Mutating a minibinder against a ribosomal subunit interface protein

The target is a ribosomal subunit interface protein from the bacterial candidate phyla.

Target sequence: MKVTIKATNLDLTPEVKGAIEEKIATLDKFVSHINAPVEAFVEVAVETRHRKKGKIYYAEANIKVPGEIIRSEAREENIYKAINTVKDELQALLKKYKENQRA

Starting binder, 75 residues: SNLSIEELKAIVRGLLAMLKNGGEEYEKEYEKYKKEFEKAKTKEELREIARKIIPIVEGMDDSHKKVVERVRRMI

Predicted starting complex, target first:
């Protein structure tokens, strides 16, 4: 699927962008049956609530599929844990979306 | 490789960003290599910093493996 990434208070270098894209790409197999363009809009951010020990990392993804937008968000102690949580939740939601299309 | 000093600096900044995004667990490594980067003056110094960071960021998350492989070939 096509992936668009927005970053807030976080440096979106080619390396960081590539790592996020690889994570989202693991979901491709759950949308491979769709005969339309599937797009993922990803936001990643650092939320500074305390000094460095109190930093919160935010991730959100919205996947546009026929008939709906499948969304997940998470806040974790680093960006990779946040993206992993979002990815795992989206996988479950995409499986449910696919099952409902078959009914 | 034929990377310019500015291209090597960009690569090291990217690797440092990957460390920074690992949060508190990687804070000491981030601060250590940020200081080395700030002092680096030559291409070989920048390559050595990158070589030290690469195994750390490779171990942070499976999604880093392809990015790290590409970076290894570039430097």
């Amino acid at each position: 699927m096509k992936v668009t990434i927005k970053a807030t208070n976080l440096d979106l270098t080619p390396e960081v962008k590539g790592a996020i894209e690889e994570k989202i790409a693991t979901l491709d197999k759950f949308v491979s049956h769709i005969n339309a363009p599937v797009e993922a809009f990803v936001e990643v951010a650092v939320e500074t609530r305390h000094r460095k020990k109190g930093k919160i990392y935010y991730a959100e993804a919205n996947i546009k599929v026929p008939g709906e937008i499948i969304r997940s968000e998470a806040r974790e102690e680093n960006i990779y844990k946040a993206i992993n949580t979002v990815k795992d939740e989206l996988q479950a939601l995409l499986k449910k979306y696919k099952e409902n299309q078959r009914a | 490789s034929n990377l310019s000093i500015e291209e090597l600096k960009a690569i090291v900044r990217g690797l440092l960003a990957m460390l920074k995004n690992g949060g508190e667990e990687y804070e000491k490594e981030y601060e250590k290599y940020k200081k080395e980067f700030e002092k680096a003056k030559t291409k070989e110094e920048l390559r050595e910093i990158a070589r030290k960071i690469i195994p750390i960021v490779e171990g942070m998350d499976d999604s880093h493996k392809k990015v790290v492989e590409r970076v290894r070939r570039m430097i």

The site takes in helical target residues from E15 to K23 and at I79, Y80 and N84, along with strand residues K55 and Y57 and nearby loops. The binder faces it mainly with helices 1 and 4. Structures and binding changes alike are computed by a model, and none is measured.

Candidate 1 is A17S, at a helix 1 alanine that grazes target D11, T13 and V16. Predicted binding is reduced. Serine keeps the same faint contacts, so its hydroxyl may give up water without finding a partner.

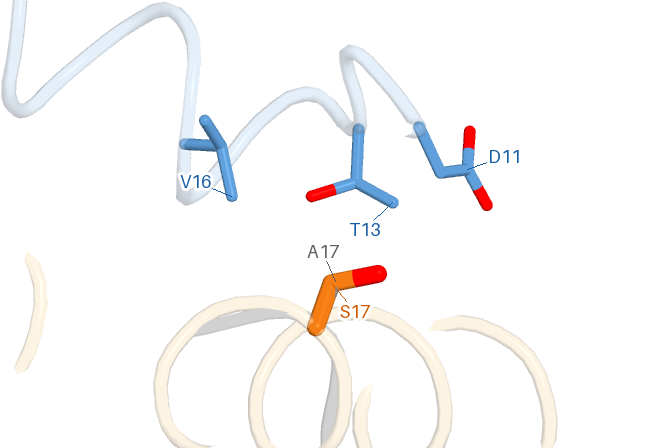
A17S near target D11, T13 and V16, with the old side chain gray, the new one orange and target residues blue. Each close-up shows one of several predicted models, with close polar atoms joined by dashes; the text follows the consensus of the predictions, so the two can differ.

Candidate 2 is H64P, replacing a helix 4 histidine that packs against and hydrogen-bonds to target Y80. The modelled interaction gets stronger, and this becomes the running best. Proline contacts target A19 and Y80. Binder D62 gains contacts with Y80 and N84, D61 loses its salt bridge to target K23, and binder N21 trades L10 and Y80 for Y57. A compact nonpolar ring may suit this patch better than histidine.

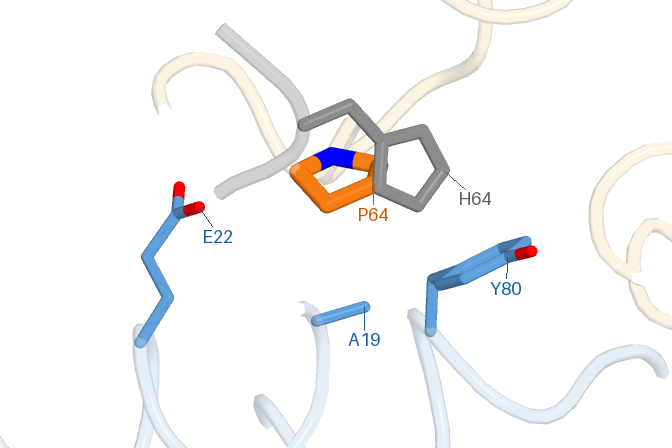
H64P with target A19, E22 and Y80.

Candidate 3, P64Y/V67H, changes that proline and a helix 4 valine resting against target E15 and G18. The predicted effect is strongly negative. The binder docks differently, with Y64 against target N78 and Y80, and H67 touching Y80 and hydrogen-bonding to E15. The two rings may be too bulky for the earlier arrangement.

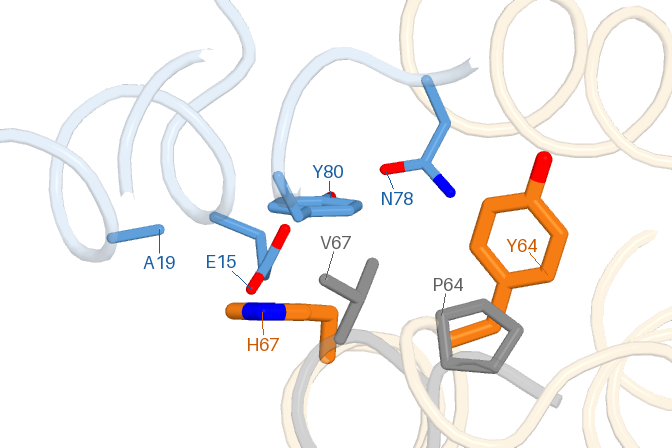
P64Y/V67H with target E15, A19, N78 and Y80, the old binder laid onto the new pose.

Candidate 4 is G14S/Y26S. Binder G14, in helix 1, brushes target T13 and E15, while loop residue Y26 has no consistent target contact. Predicted binding falls sharply, and the binder cannot be placed reliably. Crowding at 14 or a loss of support within the binder could be responsible.

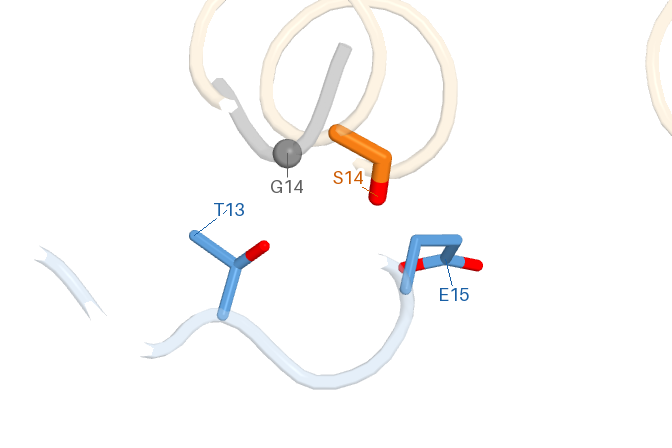
G14S beside target T13 and E15.

Candidate 5, A17N, returns to the alanine beside target D11, T13 and V16. The modelled interaction gets much weaker, with no dependable docking. Together with serine, this suggests that polar side chains fit poorly here.

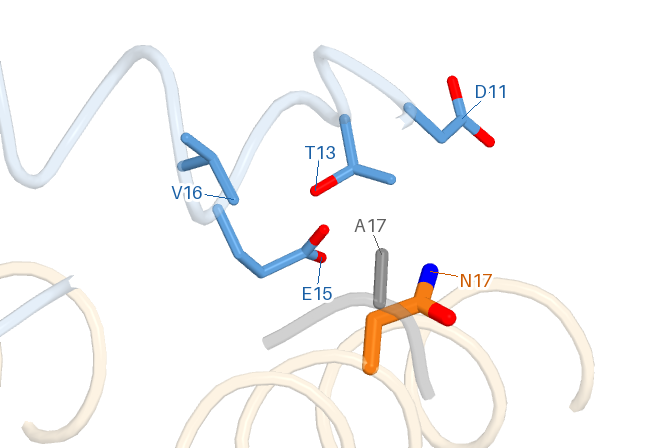
A17N with target D11, T13, E15 and V16.

Candidate 6 is P64I, at the proline touching target A19 and Y80. Predicted binding is improved, and I64 is carried forward. Isoleucine lies against Y80, as do binder N21 and D61 once more. D61 regains its salt bridge to target K23, while D62 loses its contacts. The branched hydrocarbon probably complements the tyrosine ring.

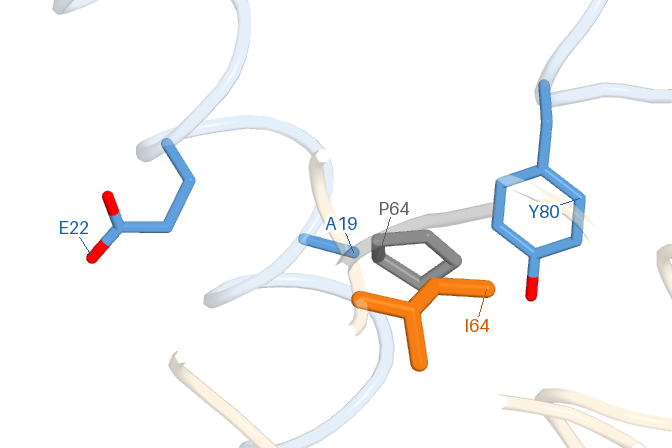
P64I with target A19, E22 and Y80.

Candidate 7, E27D, shortens a helix 2 glutamate with no lasting target contact. Predicted binding is essentially unchanged, so E27 stays. Aspartate only skims target K55, consistent with a peripheral position.

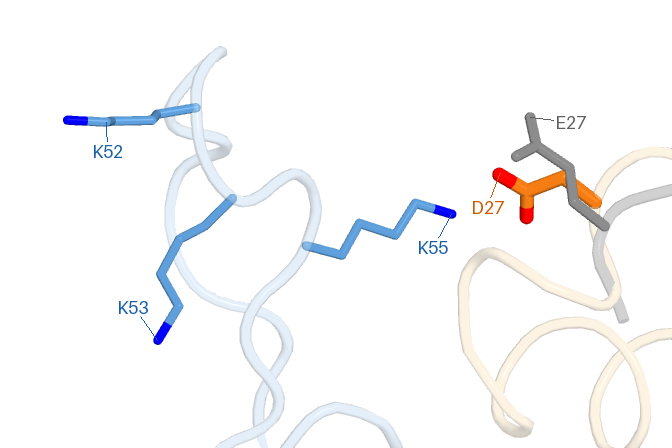
E27D near target K52, K53 and K55.

Candidate 8 is R13K/S63D. Binder R13, in helix 1, grazes target T13. S63, in helix 4, sits against target A19 and K23 and hydrogen-bonds to the A19 backbone. The predicted effect is negative. K13 makes no stable contact, and D63 forms salt bridges with target K23 and K87 but loses A19. The new charge pairs may not repay the lost hydrogen bond, though the two mutations are not separated.

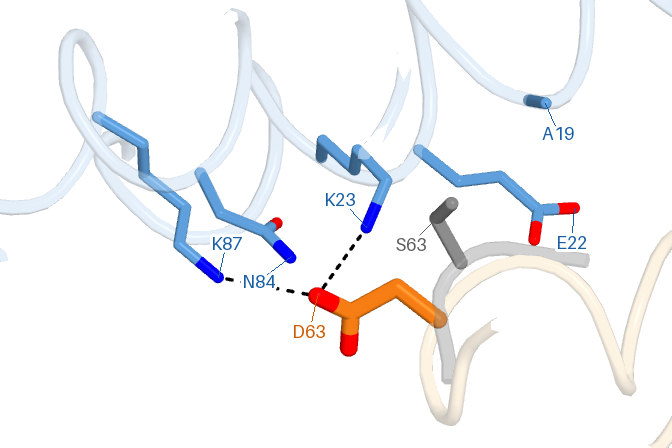
S63D with target A19, E22, K23, N84 and K87.

Candidate 9 is G22T/V67Y. Binder G22, in helix 1, lightly touches target E77, N78 and Y80, and V67 lies against E15, G18 and A19. Predicted binding is greatly reduced, and no reliable placement emerges. Both mutations add bulk where the chains come close, so either could obstruct docking.

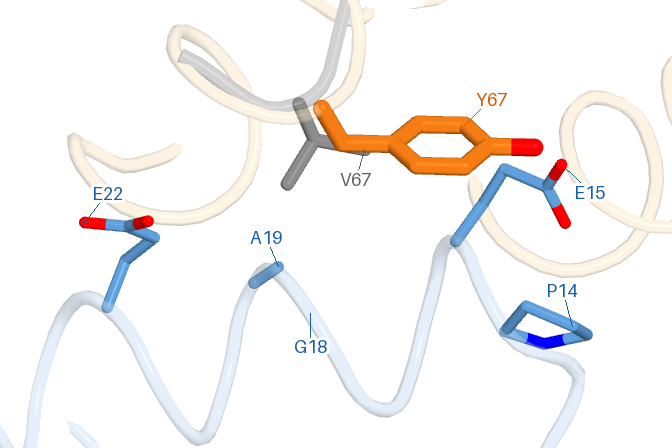
V67Y laid onto the earlier design's pose, with target P14, E15, G18, A19 and E22.

Candidate 10, I64P/V71L, changes the isoleucine against target Y80 and a helix 4 valine just reaching E15. The modelled interaction weakens. L71 packs against E15, while binder D62 again takes over contacts from D61, whose K23 salt bridge disappears. This fits the earlier preference for isoleucine over proline, leaving the leucine's own effect unknown.

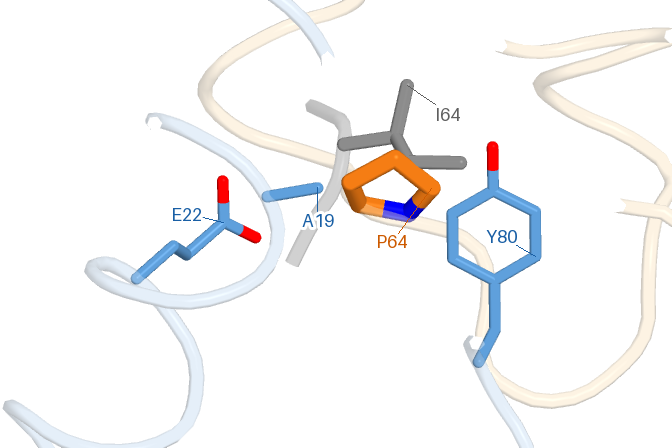
I64P with target A19, E22 and Y80.

Candidate 11 is R13G/N21A, both in helix 1. R13 brushes target T13, while N21 contacts I79 and Y80 and shares a backbone hydrogen bond with I79. The predicted effect is positive, and both mutations join the running best. A21 keeps those contacts, so they do not need the amide. G13 has no steady contact, binder A17 settles against target T13, and binder K20 loses its hydrogen bond to Y57. Smaller side chains may let the helix seat better, but neither mutation can be credited alone.

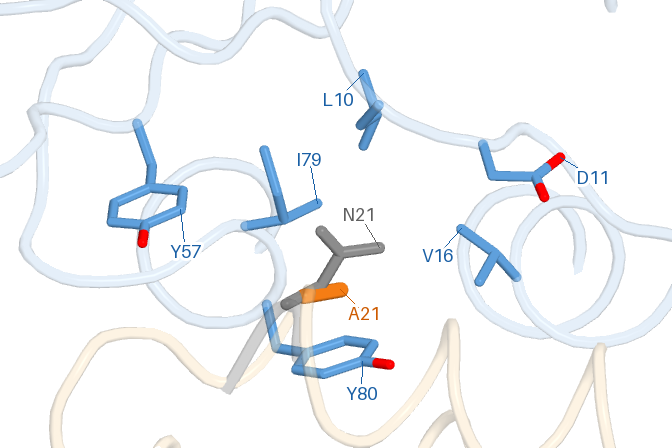
N21A with target L10, D11, V16, Y57, I79 and Y80.

Candidate 12, A10L, enlarges a helix 1 alanine in marginal contact with target E15. Predicted binding stays about level, and A10 is retained. Leucine finds no consistent partner, probably because it lies outside the interface.

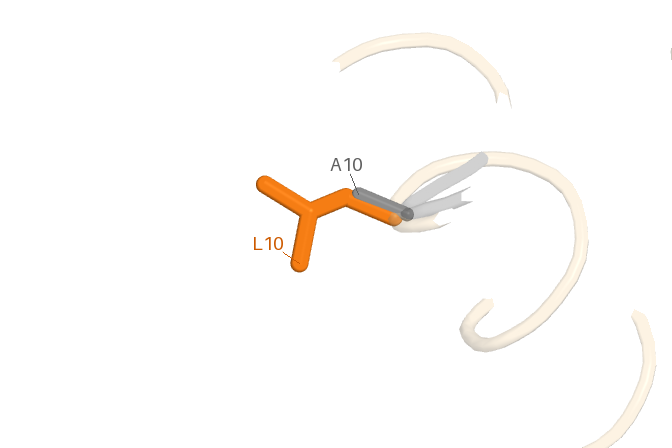
A10L, with no target residue close enough to draw.

Candidate 13 is E24H/S63Y. Binder loop residue E24 hydrogen-bonds to the backbone of target K55, and S63 to that of A19. The modelled interaction becomes far weaker. Both bonds vanish: H24 only grazes target K53, Y57 and E77, and Y63 rests against K23 and T26. Either loss could contribute.

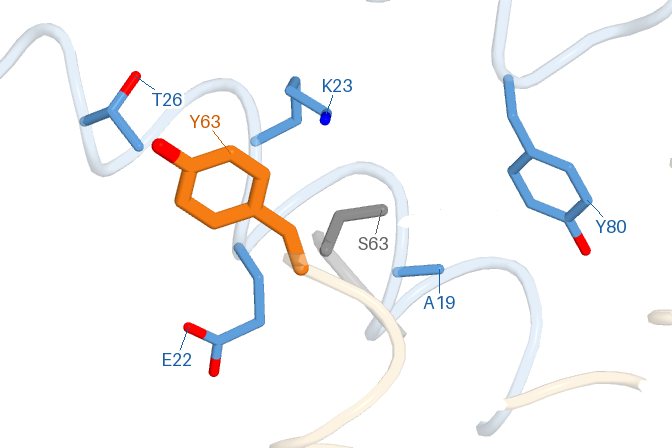
S63Y with target A19, E22, K23, T26 and Y80.

Candidate 14, A17P/S63D, changes the alanine against target T13 and the serine bonded to A19. Predicted binding is reduced. P17 contacts target D11, and binder K20 and A21 reach L10. D63 pairs with target K23 but loses A19, and binder K66 loses its salt bridge to E22. The missing serine hydrogen bond is again a plausible cost, though proline may also strain helix 1.

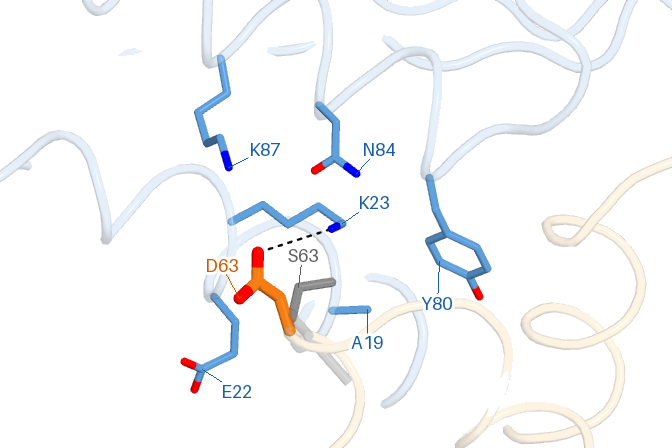
S63D with target A19, E22, K23, Y80, N84 and K87.

Candidate 15 is M18N/E24N. Binder M18, in helix 1, packs against target E15 and hydrogen-bonds through its backbone to Y80, while E24 bonds to the K55 backbone. The predicted effect is large and negative, and the docking is uncertain. Losing methionine's nonpolar surface or glutamate's reach could explain it.

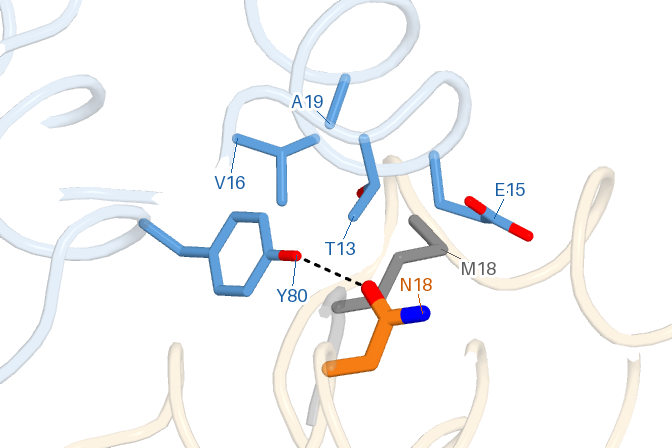
M18N with target T13, E15, V16, A19 and Y80.

Candidate 16, I64L, exchanges the isoleucine against target Y80 for its isomer. Predicted binding drops steeply. Leucine touches A19 and Y80, but neighboring binder S63 loses its hydrogen bond to A19. Different branching may displace the serine, although the contacts hardly explain so large a change.

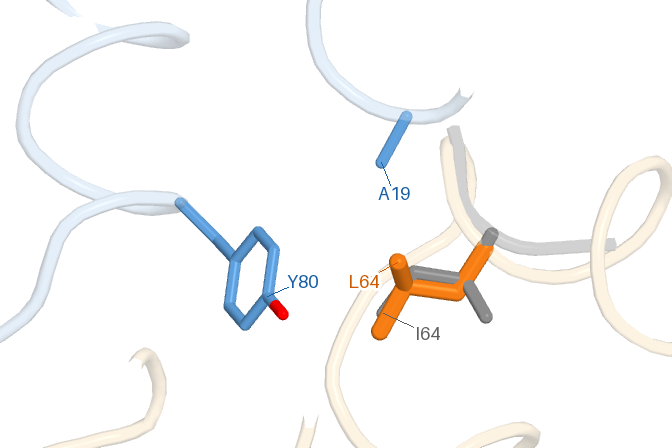
I64L with target A19 and Y80.

The overall best is candidate 11, carrying R13G/N21A/H64I, with predicted binding greatly improved over the start.

Final binder: SNLSIEELKAIVGGLLAMLKAGGEEYEKEYEKYKKEFEKAKTKEELREIARKIIPIVEGMDDSIKKVVERVRRMI

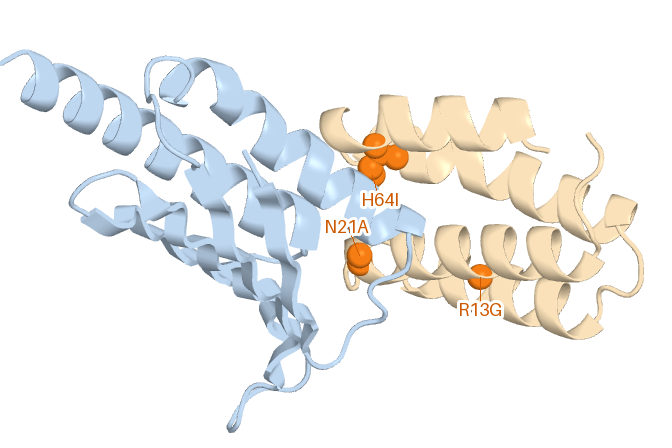
The final complex, with the target pale blue, the binder pale orange and side chains that differ from the start as orange spheres.

The predictions favor a binder that surrounds target Y80 with mostly nonpolar groups, here A21, M60 and I64, assisted by D61. Shape matters at 64: isoleucine outperforms proline, proline outperforms histidine, and leucine is a poor substitute for isoleucine. Binder A17, M18 and V67 cover target T13, E15 and G18, with alanine preferred to serine or asparagine at 17.

The favored design also hydrogen-bonds to the target backbone, from binder A21 to I79, E24 to K55 and S63 to A19, and pairs binder D61 and K66 with target K23 and E22. The predictions argue against replacing the small hydroxyl at 63, even for a salt bridge, against aromatic rings at 67, and against enlarging G14 or G22 or replacing M18 or E24, though all of this evidence comes from paired mutations. The mutations tried at peripheral positions 10 and 27 make little predicted difference.